# Side-chain edits in a minibinder against a Pandoraea head-tail adaptor protein

The site on this head-tail adaptor protein from Pandoraea asks a binder to cover exposed aromatic and aliphatic side chains while accommodating the acidic and basic groups between them. These features are spread over helices, strands and loops. The binder is a helical miniprotein of 70 residues.

Target sequence: MEAIVSPAQQRVIDASITGLRSPSDRAVARGWPRAKQVAEFICRQKALAAFDGKLKGVDRVFLGTDDPNSLSLIRSDKLVGTGQARYDGGWRTFSFECLMDPKTAKVTKFLIAMQAVPSV

Starting binder sequence: MSEFAKSFSIFLASNGDSYSESLKELKKEFKKEVKGKTDEKELDRITKKYEKKFDKIMDEWDEAVEKLNQ

This is the structural model for those sequences.
């Protein structure tokens, strides 16, 4: 399904890309699929807090991978996919849903799912 | 190979090519430095070195993005 962003979402993405200091980084971000741009510049800011109590010591979260099939933007209100988080035990893959209000570009809900990992 | 070196390698293989030019270069250098090494203590040392470099890259990226998304 073709990815569609709202005008408010487009403004956040454009402002974020402009803020990147390197011309090559700006070019990379401009070339991302819309789903990846939404993931990085809108949804990722809410992802860290979603791990509260689920993994110990989470300090980095990435949404999606280099594979464009890792993310799907469903209309302007829902991003789903997989991501990776760094925590005390290394890096852990998770799945997620990021719900947004298209009028404001605000994340309204961020849900994660992981299998419980035995202590090993 | 240590679990930390393995998990960092998997992360870089999944994310290192399309995120930023600095991260792409870090992935290349990490792969080159760990190639052929089997000593767990050496692999852990290399991994810690590259995770610090990774953190600097991402801190600069995040700082730039946060300044404009107030």
């Amino acid at each position: 399904m073709e990815a569609i962003v709202s005008p408010a979402q487009q403004r956040v993405i454009d402002a974020s890309i402009t803020g990147l200091r390197s011309p090559s980084d700006r070019a990379v971000a401009r070339g991302w699929p819309r789903a990846k741009q939404v993931a990085e510049f809108i949804c990722r800011q809410k992802a860290l807090a979603a791990f509260d109590g689920k993994l110990k010591g989470v300090d980095r979260v990435f949404l999606g991978t280099d594979d464009p099939n890792s993310l799907s933007l469903i209309r302007s209100d829902k991003l789903v996919g997989t991501g990776q988080a760094r925590y005390d035990g290394g890096w852990r893959t998770f799945s997620f849903e990021c719900l947004m209000d298209p009028k404001t570009a605000k994340v309204t809900k961020f849900l994660i799912a992981m299998q419980a990992v035995p202590s090993v | 190979m240590s679990e930390f070196a393995k998990s960092f390698s998997i992360f870089l293989a999944s994310n290192g090519d399309s995120y930023s030019e600095s991260l792409k270069e870090l992935k290349k250098e990490f792969k080159k430095e760990v190639k052929g090494k089997t000593d767990e203590k050496e692999l852990d040392r290399i991994t810690k070195k590259y995770e610090k470099k990774f953190d600097k890259i991402m801190d600069e990226w995040d700082e730039a993005v946060e300044k404009l998304n107030q």

All structures and binding effects described here, however plausible, are computed rather than measured.

In the starting model, binder helix 1 lies against target F62, Q84 and W91, and the following loop hydrogen-bonds to target W32 and D66. Helix 3 pairs acidic side chains with target R44, R60 and R86 and packs against L20, F41 and F62. Each step edits the reference, meaning the best design so far. Edits always refer to binder residues.

## Step 1. L68->N

L68->N leaves predicted affinity for the target about as it is. Near the end of helix 3, leucine rests against target G19, whereas asparagine rests against A15. Exchanging one small neighbor for another appears to cost little, even with a polar side chain. The starting design remains the reference.

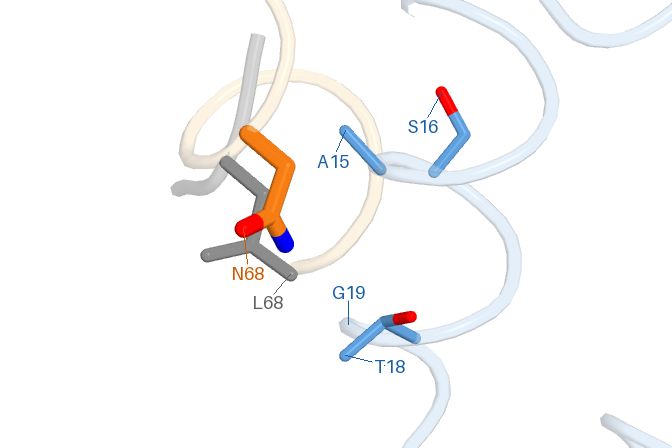
L68->N beside target A15, S16 and G19, with the old side chain in gray, the new one in orange and target residues in blue. Only one of the repeated predictions is pictured each time, with dashes for its possible hydrogen bonds; a bond that most other predictions lack is treated as absent in the text.

## Step 2. N69->F

In the N69->F variant, predicted recognition of the target roughly equals that of the reference. The asparagine in the binder's tail hydrogen-bonds to target S16; phenylalanine gives up that bond and only grazes V12 and S16. Binder S7 and L68 add packing on target W91 and S16, respectively. The ring seems to find little surface to bury, and the edit is dropped.

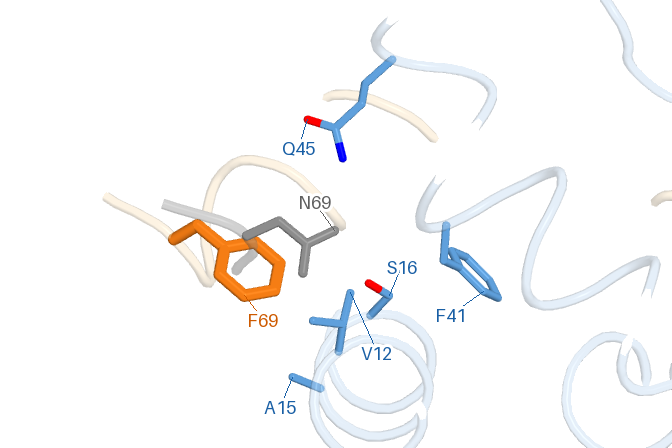
N69->F with target V12, A15 and S16.

## Step 3. F11->I

Adding F11->I to the binder should make binding tighter. In helix 1, phenylalanine packs against target F62, Q84 and W91, while isoleucine retains Q84 and W91. Binder N15 now packs on F62, S14 hydrogen-bonds to Q84, and A64 meets L20. Binder F8 and E51 lose their hold on W91, and D55 loses a backbone hydrogen bond to target R60. The smaller side chain may let the helix settle more favorably. This design becomes the reference.

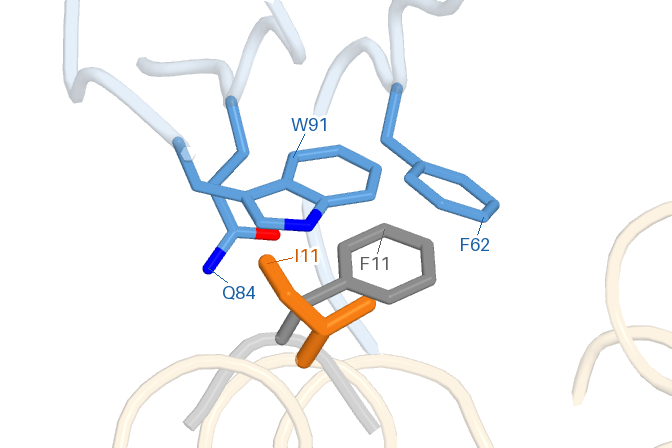
F11->I with target F62, Q84 and W91.

## Step 4. S7->E + A64->S

S7->E + A64->S, compared with the reference, produces tighter predicted binding. Position 7 in helix 1 skims target W91 as serine, and G90 and W91 as glutamate. Position 64 in helix 3 packs on target L20 both before and after. These small differences do not explain the gain or show which edit supplies it. Both edits are carried forward.

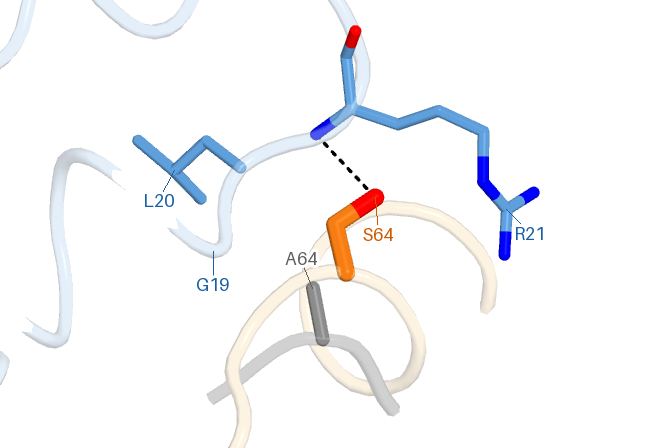
A64->S with target G19, L20 and R21.

## Step 5. Y19->L + S64->A

With Y19->L + S64->A, the complex is expected to weaken. The loop tyrosine packs against target K36, E40 and F62 and hydrogen-bonds to E40, but leucine packs only on W32. Alanine at 64 keeps just a marginal contact with target L20, and binder S14 loses its bond to Q84. New contacts from binder N69 to target F41 and Q45 evidently do not compensate. Leucine may be too short to replace the ring, although the reversal at 64 could also contribute. Neither edit is kept.

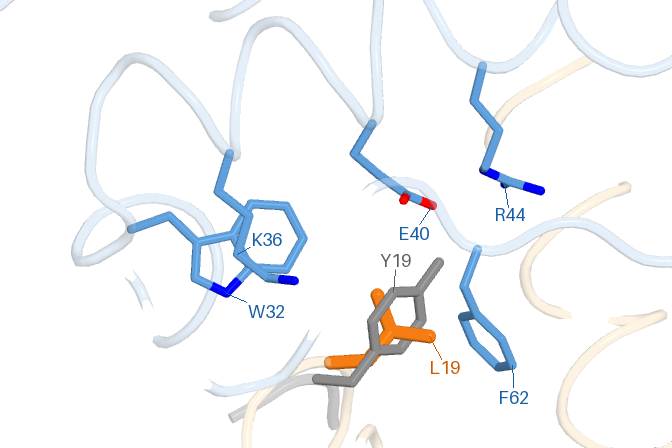
Y19->L with target W32, K36, E40 and F62.

## Step 6. G16->S + L68->N

For G16->S + L68->N, predicted binding deteriorates relative to the reference. Position 16 in the loop retains its backbone hydrogen bond to target D66, and asparagine at 68 sits more closely against A15 than leucine does. Binder S14, however, loses its bond to Q84. Glycine permits backbone angles that serine disfavors, so the loop may be strained. The pair is discarded.

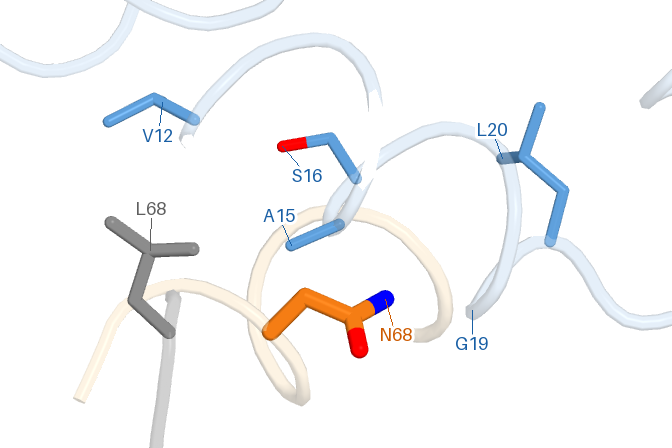
L68->N with target A15, S16 and G19.

## Step 7. L68->N

L68->N alone leaves predicted affinity essentially unchanged. Asparagine packs on target A15 and S16, where leucine only brushes A15. Because this edit is neutral on the same reference, G16->S is the likely cause of the loss in step 6. The reference keeps L68.

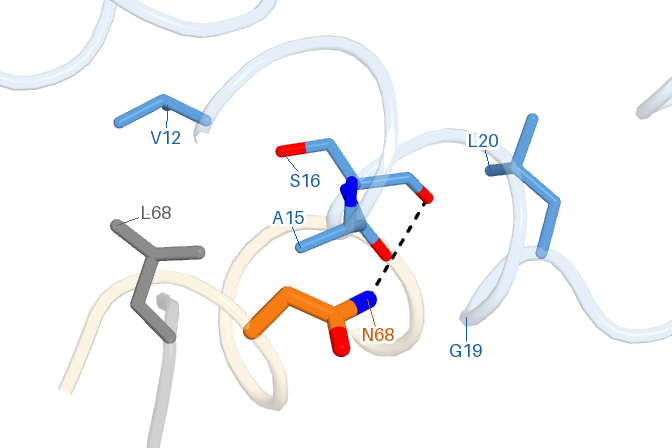
L68->N with target V12, A15 and S16.

## Step 8. E7->M

In the E7->M variant, modelled recognition is poorer than in the reference. Glutamate lightly touches target G90 and W91, whereas methionine packs on W91. The added packing does not account for the result. A charged side chain may simply suit this apparently exposed position better, and E7 stays.

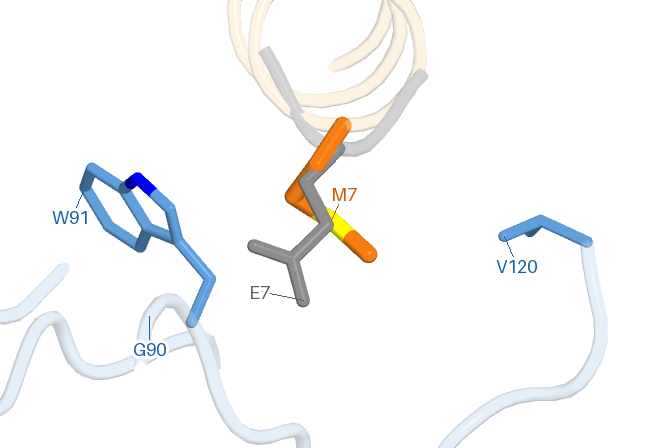
E7->M with target G90, W91 and V120.

## Step 9. I11->Q + S64->V

Introducing I11->Q + S64->V should make binding much weaker. Glutamine still packs on target Q84 and W91, and valine still packs on L20. Yet binder S14 and N15 lose their hydrogen bonds to Q84, and S18 loses its backbone bond to W32, though it now packs there. Binder Y19 gains a bond to target K36, and W61 gains packing on F41. Burying an amide beside W91 may be costly, and β-branched valine may fit poorly in helix 3. The two effects cannot be separated, and both edits are dropped.

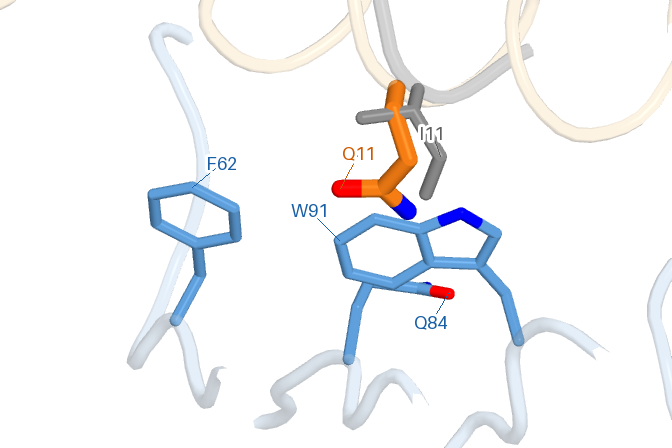
I11->Q with target F62, Q84 and W91.

## Step 10. I10->L + L68->I

I10->L + L68->I produces predicted binding about equivalent to that of the reference. Position 10 in helix 1 goes from grazing target Q84 to having no persistent contact. Isoleucine at 68 spreads over target A15, S16 and G19, while binder E21 adds contacts with S24 and D25, and W61 with F41. A broader contact surface brings no clear benefit here, so the reference stands.

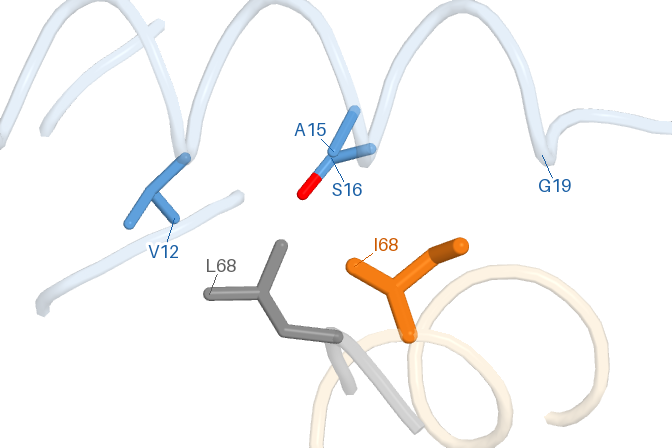
L68->I with target A15, S16 and G19.

## Step 11. A13->E + S14->K

Owing to A13->E + S14->K, the complex is predicted to strengthen. Near the end of helix 1, position 13 stays at the fringe of target D66. Lysine at 14 preserves the packing on T65 and the backbone hydrogen bond with D66, and replaces serine's bond to Q84 with packing. Binder E7 and I11 now reach target V120, and Y19 hydrogen-bonds to K36. Lysine's long aliphatic stem plausibly covers this surface better, although neither edit is tested alone. Both enter the reference.

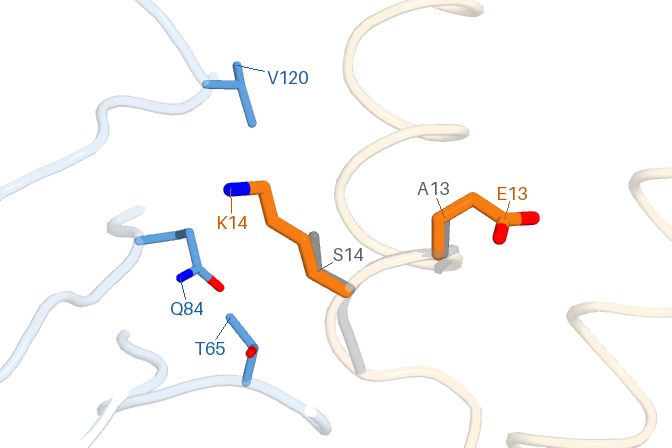
S14->K + A13->E with target T65, Q84 and V120.

## Step 12. K14->R + D55->R

For K14->R + D55->R, computed binding deteriorates. Arginine at 14 keeps target T65 and D66 but leaves Q84 for V120, where it packs and bonds to the backbone. In helix 3, D55 forms salt bridges with target R60 and R86; arginine removes them and brings a positive charge close to R86. This charge reversal is the likelier cause, though it is not isolated. Neither edit is retained.

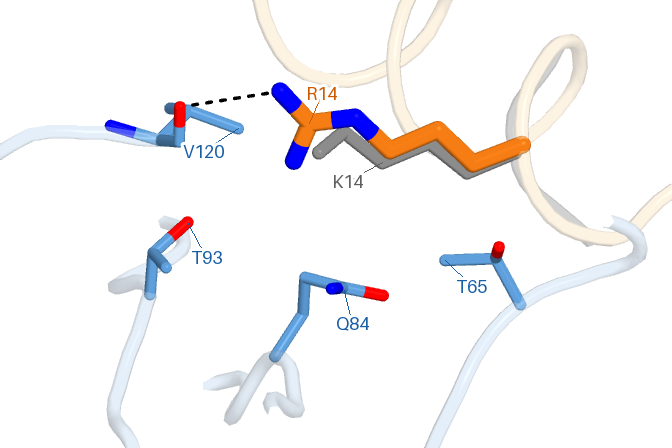
K14->R with target T65, Q84 and V120.

## Step 13. F54->M

F54->M weakens predicted affinity for the target. From helix 3, phenylalanine packs against target R60, F62 and W91. Methionine keeps the aromatic partners but loses R60, while binder E51 adds packing on R86. A flat, rigid ring probably fills this space between arginine and aromatic side chains better than a flexible thioether. F54 stays.

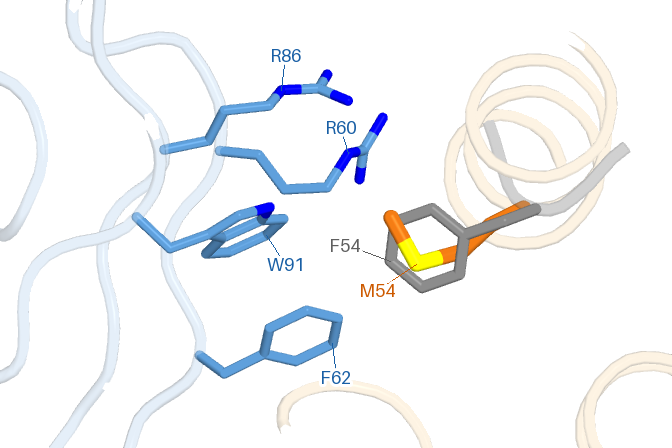
F54->M with target R60, F62, R86 and W91.

## Step 14. D59->Q + W61->L

In the D59->Q + W61->L variant, predicted recognition falls below that of the reference. Both positions lie in helix 3. Glutamine abandons the salt bridge to target R60. Tryptophan packs on target L20, D25, W32 and E40 and hydrogen-bonds to E40, whereas leucine reaches only L20 and F41. Binder K14 also leaves Q84, and Y19 leaves W32. Losing either the charge pair or the broad indole surface could explain the decline, and the pair is dropped.

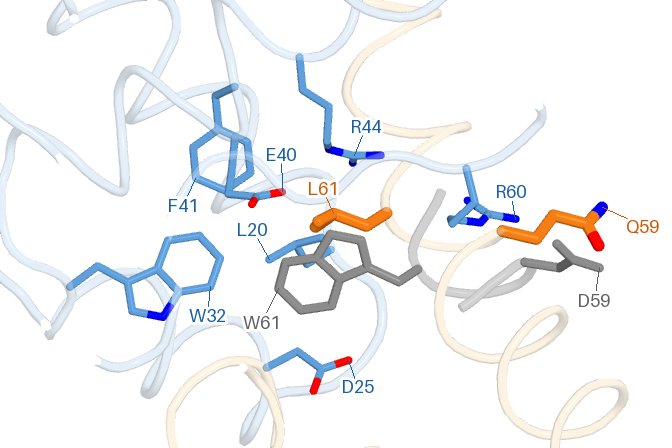
W61->L + D59->Q with target L20, W32, E40, F41 and R60.

## Step 15. E3->K + Y19->F

Adding E3->K + Y19->F should make binding tighter. At the start of helix 1, glutamate has no lasting target contact, while lysine hydrogen-bonds to the backbone of G89. Phenylalanine at 19 gives up the bonds to target K36 and E40, but keeps W32 and F62 and packs on E40. Binder S18 adds packing on D66. Taken with step 5, this suggests that the ring matters more than the hydroxyl, although the gain belongs to the pair. Both edits are carried forward.

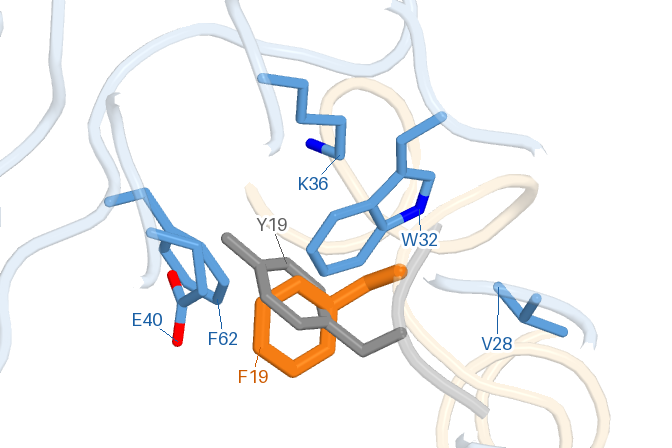
Y19->F with target W32, K36, E40 and F62.

## Step 16. I10->M + E60->D

I10->M + E60->D, compared with the reference, produces looser predicted binding. Isoleucine at 10 now packs on target V120, and methionine loses that contact. Binder E7 also leaves V120, and N15 loses its bond to Q84. Position 60 in helix 3 only skims target R21 with either acid. The lost helix 1 contacts may be responsible, as may aspartate's lower helix propensity. The reference is unchanged.

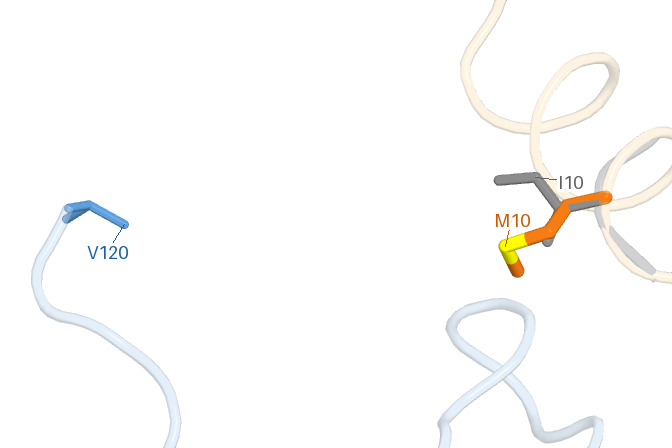
I10->M with target V120.

## The final design and what the target favors

The best design is that of step 15, carrying E3->K + S7->E + F11->I + A13->E + S14->K + Y19->F + A64->S. It is predicted to bind far better than the starting design, and its interface is modelled with confidence.

Final binder sequence: MSKFAKEFSIILEKNGDSFSESLKELKKEFKKEVKGKTDEKELDRITKKYEKKFDKIMDEWDESVEKLNQ

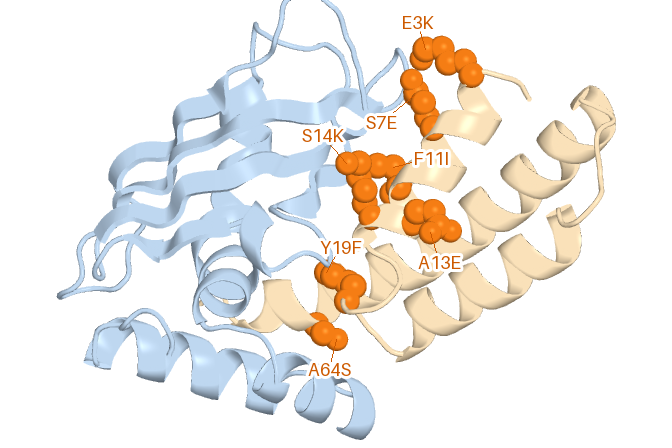
The whole final complex, with the target in pale blue, the binder in pale orange and side chains that differ from the start as orange spheres.

Along helix 1, the predictions favor a compact hydrophobic residue at 11 against target F62, Q84 and W91, with isoleucine preferred to phenylalanine. Glutamate outperforms methionine at 7. Binder K3 near target G89, I10 on V120 and K14 across T65 and Q84 complete this edge, though their individual contributions are unresolved. In the loop, the models favor glycine at 16, backbone hydrogen bonds to target D66, and an aromatic ring at 19 against W32 and F62.

Along helix 3, the predictions favor F54 against target R60, F62 and W91, tryptophan at 61 between L20, W32 and E40, and a small serine at 64. Acidic residues at 51, 55, 59 and 62 complement target R44, R60 and R86. Positions 68 and 69 tolerate the edits tried without benefiting from them.

The models argue against replacing the rings at 19, 54 and 61 with nonaromatic side chains, removing or reversing the negative charges facing the arginines, and combining a polar residue at 11 with valine at 64. Apart from the case of F54, these cautions rest on paired edits.